Mutating a nanobody against the UPF0215 protein EYP68_07430

The target is UPF0215 protein EYP68_07430 from a Thermoproteota archaeon, possibly just one domain of it: MKEYIRLLAIDDSPFRRNYDENTFLVGLTFRGMILERADKVAITVDGEDAQRGIMRLYELGGREANLILLHGTTFGGFNIVNITALWRQTKVPIAAFLEKPPRGDVVLRALDRLFPRKIHVFLSNPGYEEFNTPKGTLYCAHVGISGNEVQELISKYSIESKLPEPIRMAHIIAGLLGRE

The starting binder is a 125-residue nanobody (VHH): QVQLVESGGGSVQAGGSLRLSCVASGDTSKLKVMGWFRQAPGKEREGVAALITFINLTYYADSVKGRFTVSLDNAKNTVYLQMNSLKPEDTALYYCAASRNIWFSWEDEKFYNYWGQGTQVTVSA

The site on the target spans a helical stretch that includes Asp105, Leu108, Arg109, His120 and Leu123, loops at Pro101 to Pro102 and Asn125 to Tyr128, and the strand residues Glu129, Glu130 and Tyr139. Numbering is sequential along each chain and follows no antibody scheme. Nothing here is measured: structures and binding effects are all computed predictions.

The first design carries I55K in CDR2 and is classed as affinity-reducing by prediction. It swaps a branched hydrophobic side chain for a long, charged one. Neither this design nor the start can be placed reliably on the target, so contacts cannot explain the result. The start remains the running best.

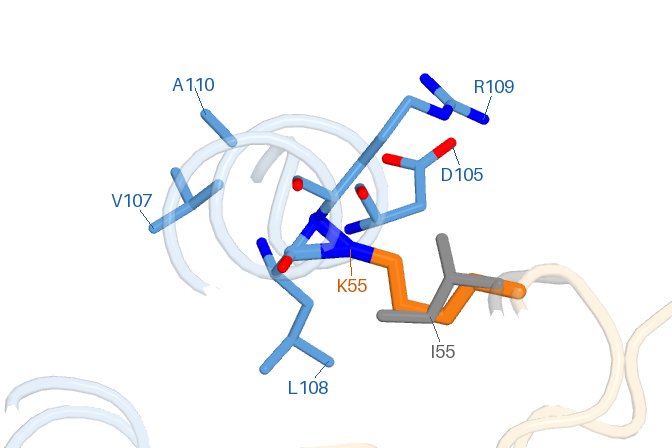
I55K near target Asp105, Leu108 and Arg109, with the old binder laid onto the new pose, the old side chain gray, the new one orange and target residues blue. Here and below, any dashes link polar atoms that lie close in one sampled model; a bond that most other predictions lack is treated as absent in the text.

For Y59I+I102V+F104G+F111Q, the predicted result is a gain in binding over the running best. The nanobody now takes up a defined position. Its Ile59 rests on target Leu123, while its Val102 lies against target Gly104, Asp105 and Leu108 and makes a backbone hydrogen bond with that glycine. Binder Gly104 only grazes target Phe122, Leu123 and Asn125, and binder Gln111 has no consistent partner. Shedding bulk may let the loops approach the surface, but no single mutation can take the credit. All four carry forward.

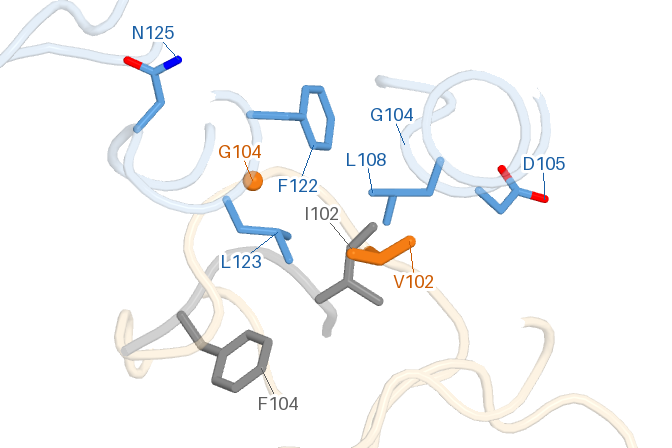
I102V and F104G, with target Gly104, Asp105, Leu108, Phe122, Leu123 and Asn125.

The S105G mutant is expected to bind more avidly than the running best. This CDR3 position gives up its contact with target Pro126 but keeps its backbone hydrogen bond to target Asn125, and binder Trp103 gains a backbone bond to target Tyr128. Glycine's small size and flexibility probably help the two main chains line up. The mutation is kept.

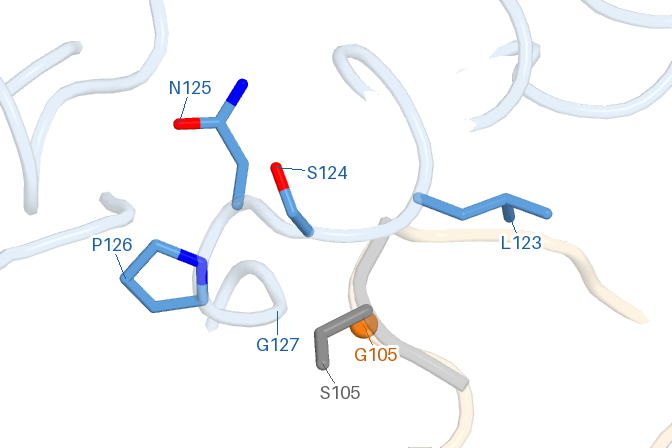
S105G beside the target segment from Leu123 to Gly127.

Modelling suggests that Q111V leaves recognition of the target about the same. Binder Gln111 has no lasting contact at this stage, whereas valine leans on target Gly127. However, binder Val102 loses its packing with target Leu108, as does binder Trp103 with target Tyr128. These changes may cancel out, and the running best keeps glutamine.

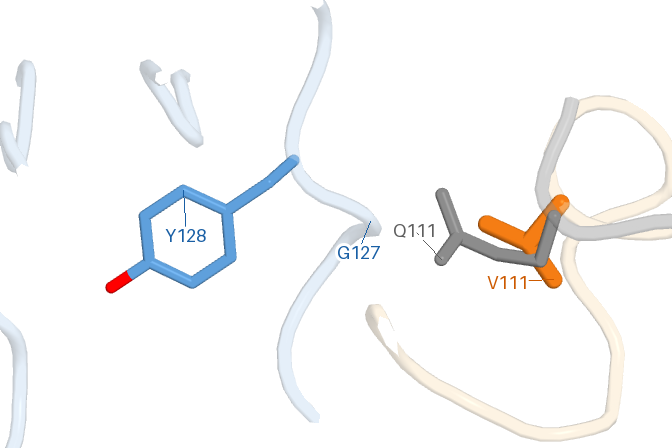
Q111V with target Gly127 and Tyr128.

Predicted affinity for F54S shows a decline from the running best. In CDR2, Phe54 lies across target Asp105, Leu108 and Arg109, where a ring can cover both the leucine and the carbon portions of its charged neighbours. Serine leaves only a backbone hydrogen bond to Arg109. Binder Lys32 and Val102 also stop packing against target Asp105, and binder Trp103 loses its bond to target Tyr128. The new bond seems a poor trade for that coverage, and Phe54 stays.

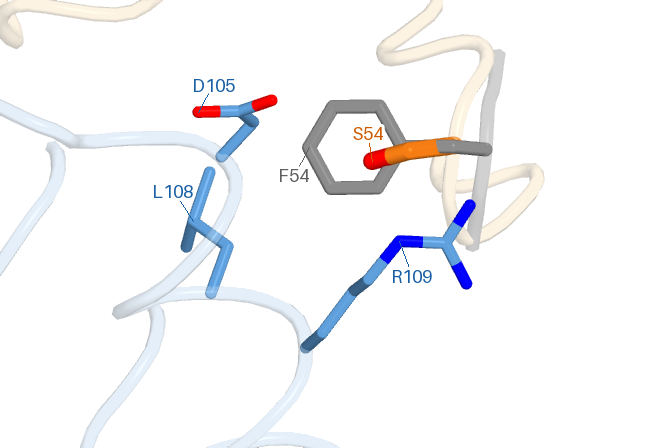
F54S with target Asp105, Leu108 and Arg109.

For predicted binding, L57T is strongly beneficial. Leucine and threonine both merely brush target Ile119 and Leu123, so direct contacts do not explain the gain. Elsewhere, binder Ile59 reaches target His120, binder Trp103 hydrogen-bonds to the backbone of target Pro102, and binder Gly105 adds a backbone bond to target Leu123.

In exchange, the salt bridge from binder Lys32 to target Asp105 disappears, along with the hydrogen bonds from binder Val102 to target Gly104 and from binder Asp108 to target Gly127. Threonine may allow the nanobody to seat itself differently. This design becomes the running best.

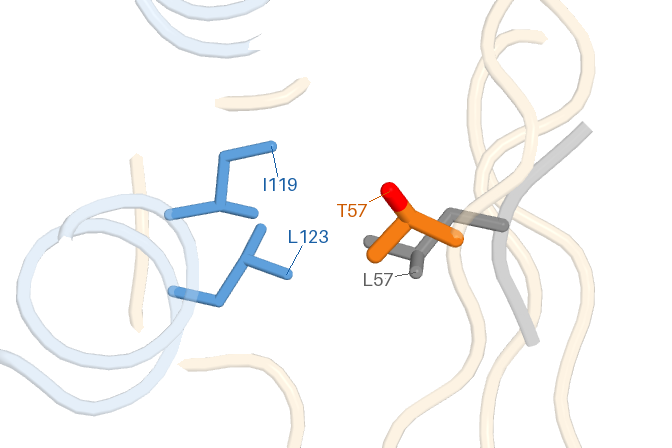
L57T with target Ile119 and Leu123.

The K32F+I59L+W103F+G104I design is predicted to be strongly affinity-reducing. None of the new residues holds a contact. Binder Trp103 otherwise sits against target Pro102, Tyr128, Glu130 and Tyr139, and binder Ile59 against target His120 and Leu123. Binder Trp106 also comes away from target Leu123. Phenylalanine lacks tryptophan's reach and ring NH, and isoleucine may crowd position 104, but the effects cannot be separated. None of these mutations is kept.

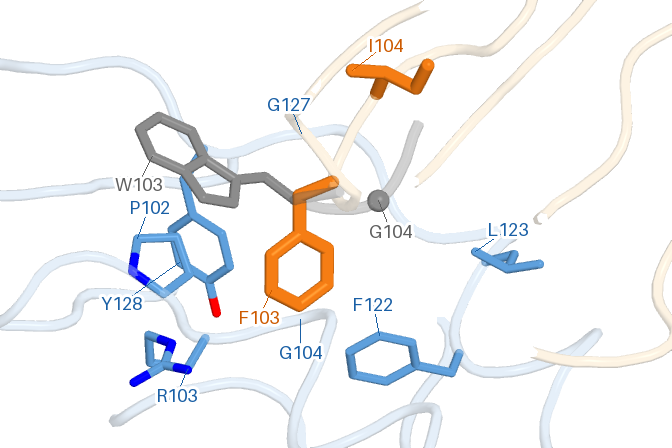
W103F and G104I, with target residues including Pro102, Phe122, Leu123 and Tyr128.

With I59N, the computed result is a large loss of binding relative to the running best. Binder Ile59 covers target His120 and Leu123, while asparagine hardly reaches the leucine. Binder Trp103 loses its hydrogen bonds to target Pro102 and Tyr128, although binder Asp108 regains its bond to target Gly127. A polar amide is probably a poor partner for this greasy patch, and isoleucine stays.

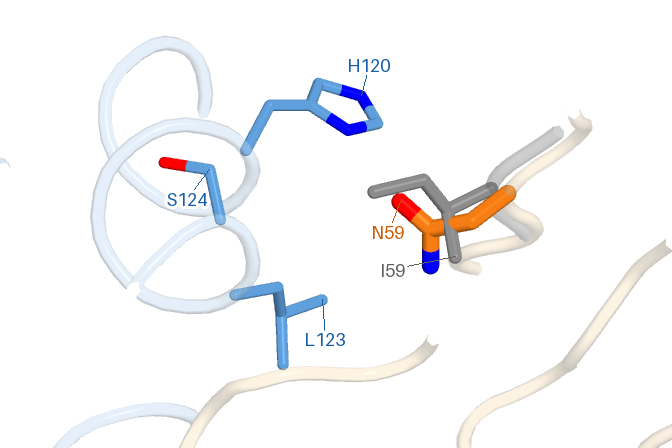
I59N with target His120, Leu123 and Ser124.

The F54Y+I55V+T57V+G104E mutant is expected to bind far less avidly than the running best. No dependable binding position remains, so there are no new contacts to interpret. The mutations alter binder Phe54 and Ile55, which share target Leu108, with Ile55 also meeting target Asp112. They also put a charge near target Phe122 and Leu123, where burial could be costly. Any of the four could contribute, and the design is dropped.

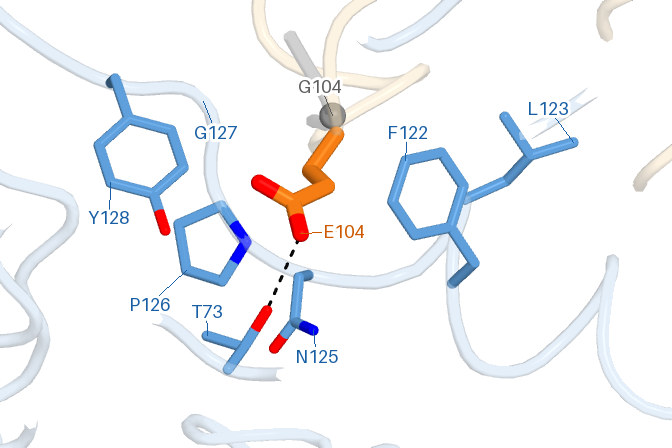
G104E with target residues including Thr73, Phe122, Leu123 and Tyr128.

The model suggests that K32D+T58V+I59H+G105D severely hinders recognition of the target. Again the nanobody has no reliable placement. In the running best, binder Lys32 and Thr58 only skim target Asp105 and His120, respectively, whereas binder Ile59 supplies packing and binder Gly105 bonds to the backbone of target Leu123 and Asn125. Disturbing the latter pair is a plausible cause, as is repulsion between binder Asp32 and target Asp105, but neither is isolated. The running best is unchanged.

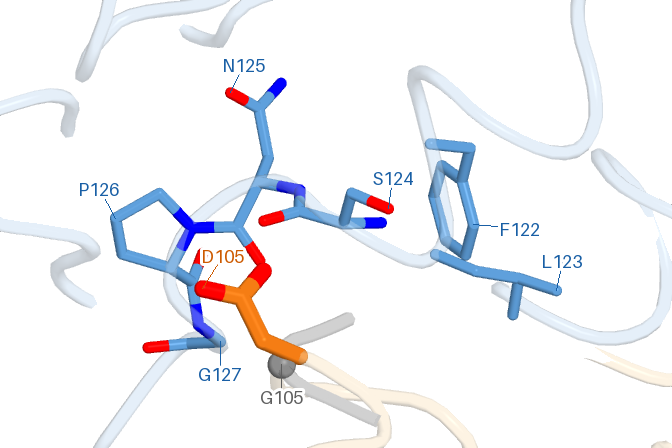
G105D, with the variant laid onto the earlier design's pose beside target Phe122 through Gly127.

Computed affinity for G105L shows a steep decline from the running best. Leucine gains a contact with target Ser124 but forfeits glycine's backbone bonds to target Leu123 and Asn125. Binder Ile59 leaves target His120 and Leu123, and binder Trp103 loses its bond to target Pro102 while picking up target Gly127. Together with the serine result, this suggests that a side chain here obstructs close backbone pairing. Glycine stays.

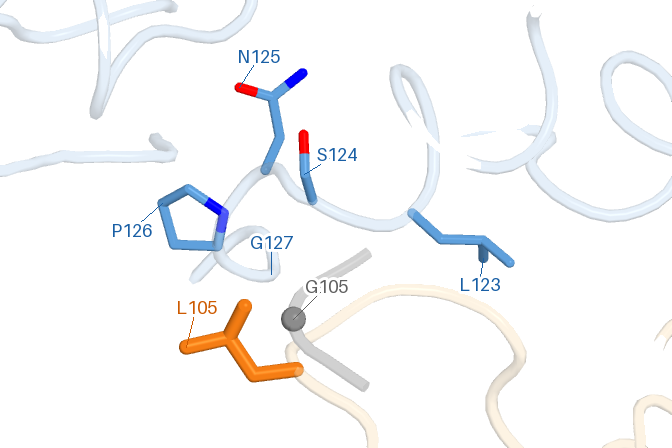
G105L beside target Leu123, Ser124, Asn125, Pro126 and Gly127.

For modelled binding, V102M is detrimental. Methionine keeps contact with target Leu108 and extends to target Leu123, but gives up valine's contacts with target Gly104 and Asp105. A short, branched side chain appears to fit this part of the helix better than a long, flexible one. Valine is retained.

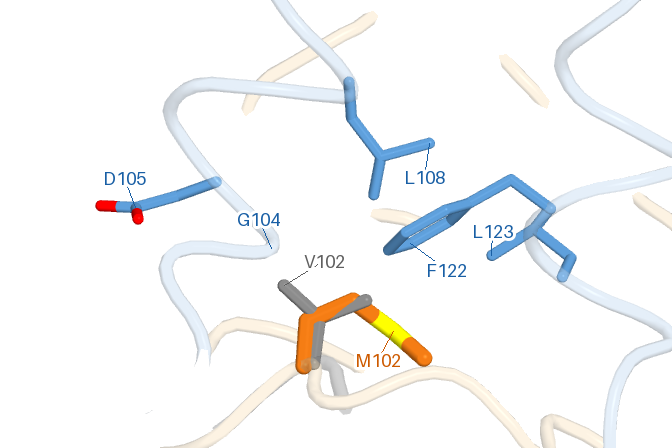
V102M with target Gly104, Asp105, Leu108, Phe122 and Leu123.

The prediction classes W106F as strongly affinity-reducing. Phenylalanine preserves the backbone bond to target Leu123 but not tryptophan's packing against it. The bonds from binder Trp103 to target Pro102 and from binder Gly105 to target Leu123 also go. The salt bridge and hydrogen bonds lost with L57T return without rescuing the design, which suggests that the larger ring supports a more favorable seating. Trp106 stays.

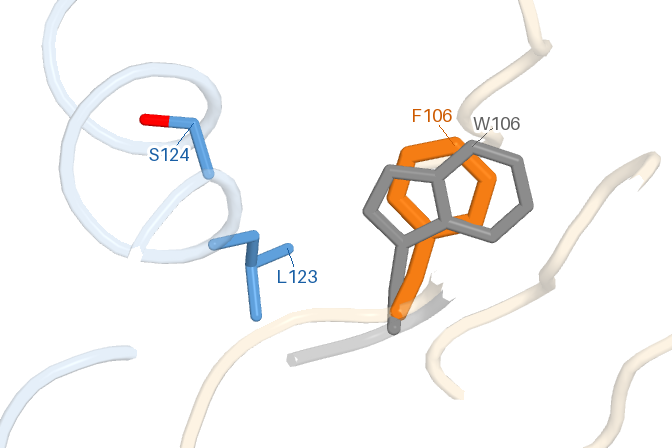
W106F with target Leu123 and Ser124.

For G104H, the predicted result is a large loss of binding relative to the running best. Histidine presses against target Phe122, Asn125 and Tyr128, making more contact than glycine, and binder Lys32 and Val102 recover their polar interactions. Next door, though, binder Trp103 loses its hydrogen bonds to target Pro102 and Tyr128 and its packing against target Glu130. Filling this space seems to displace a more valuable neighbour, and the mutation is not kept.

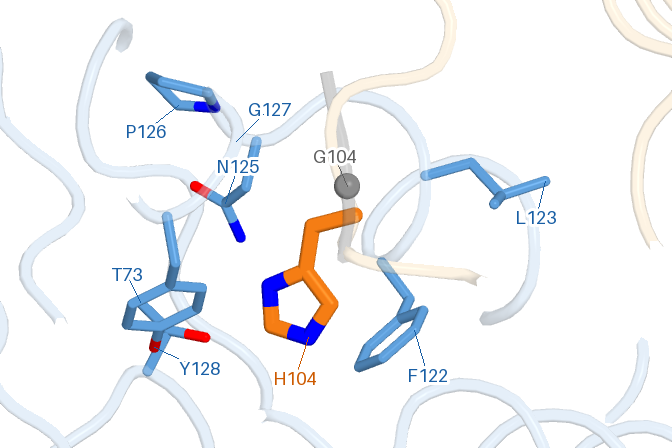
G104H with target residues including Phe122, Asn125 and Tyr128.

The F54Y+T57L+I59N+W103I mutant is expected to bind much less avidly than the running best. It has no trustworthy placement from which to read contacts. It reverses L57T, repeats the unfavorable I59N, adds a hydroxyl to binder Phe54 and removes the broad ring of binder Trp103. With several plausible causes, none can be singled out, and the design is set aside.

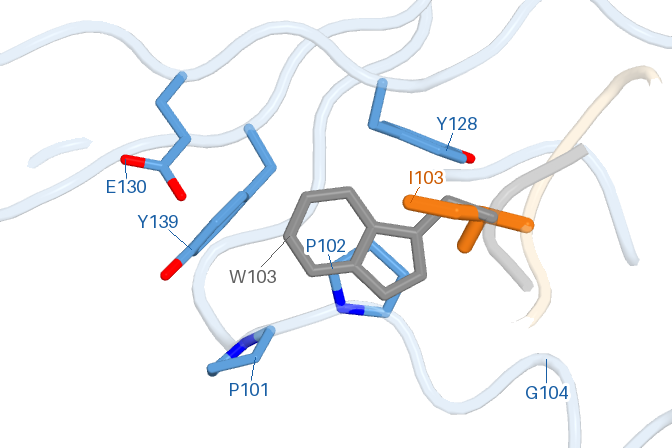
W103I with target Pro101, Pro102, Gly104, Tyr128, Glu130 and Tyr139.

Modelling suggests that W106Y greatly hinders recognition of the target. Where tryptophan both covers target Leu123 and bonds to its backbone, tyrosine makes only glancing contact. Binder Trp103 also loses its backbone bond to target Tyr128. Since phenylalanine fares badly too, the position seems to need the size and shape of an indole, and tryptophan is retained.

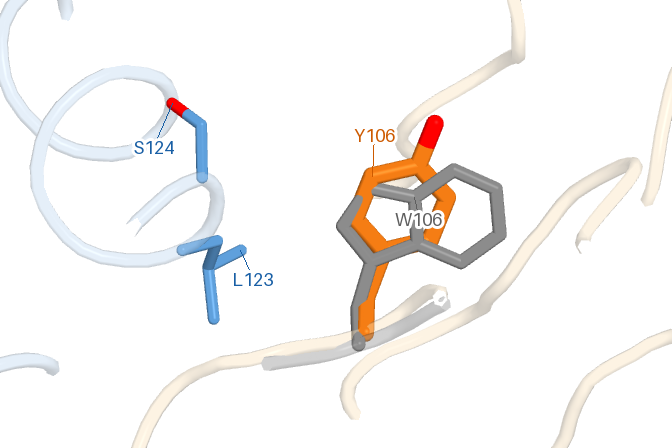
W106Y with target Leu123 and Ser124.

The best design overall is L57T+Y59I+I102V+F104G+S105G+F111Q, which has a confidently modelled interface and is predicted to bind far better than the start. Its sequence is: QVQLVESGGGSVQAGGSLRLSCVASGDTSKLKVMGWFRQAPGKEREGVAALITFINTTIYADSVKGRFTVSLDNAKNTVYLQMNSLKPEDTALYYCAASRNVWGGWEDEKQYNYWGQGTQVTVSA

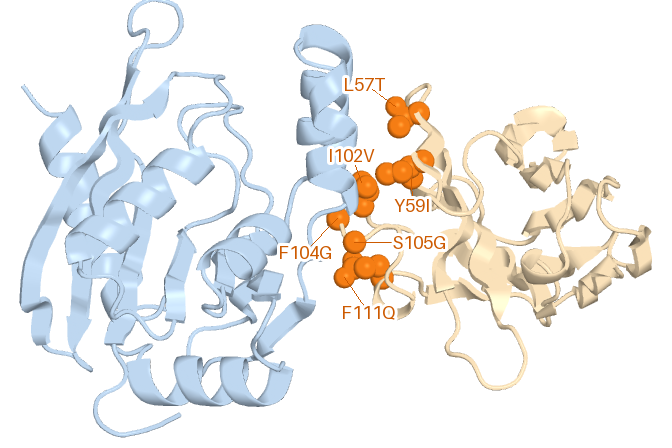
The whole final complex, with the target pale blue, the binder pale orange and side chains that differ from the start as orange spheres.

Against this target, the predictions favor hydrophobic cover on two helical patches. Binder Phe54, Ile55 and Val102 gather around target Leu108, while binder Ile52, Ile59 and Trp106 gather around target Leu123. Single mutations support an aromatic ring at binder position 54, branched hydrophobic residues at 59 and 102, and tryptophan at 106. At 57, threonine is strongly preferred to leucine despite making little contact.

They also favor a CDR3 that pairs closely with the target backbone. Binder Trp103 spreads over target Pro102, Tyr128, Glu130 and Tyr139, and glycines at binder positions 104 and 105 appear to give the loop room to bond with target Leu123, Asn125 and Tyr128. In the final model, binder Gln111 meets target Gly127 and bonds to the backbone of target Tyr128, and binder Lys110 forms a salt bridge with target Glu129. Binder Asp108 sits near that same negative charge, but neither charged binder position is mutated in these designs.

The predictions argue against bulk at binder positions 104 and 105, small polar residues at 54 and 59, a long side chain at 102 and smaller rings at 106. They also argue against accepting a new contact at the cost of the hydrogen bonds made by binder Trp103 and Gly105.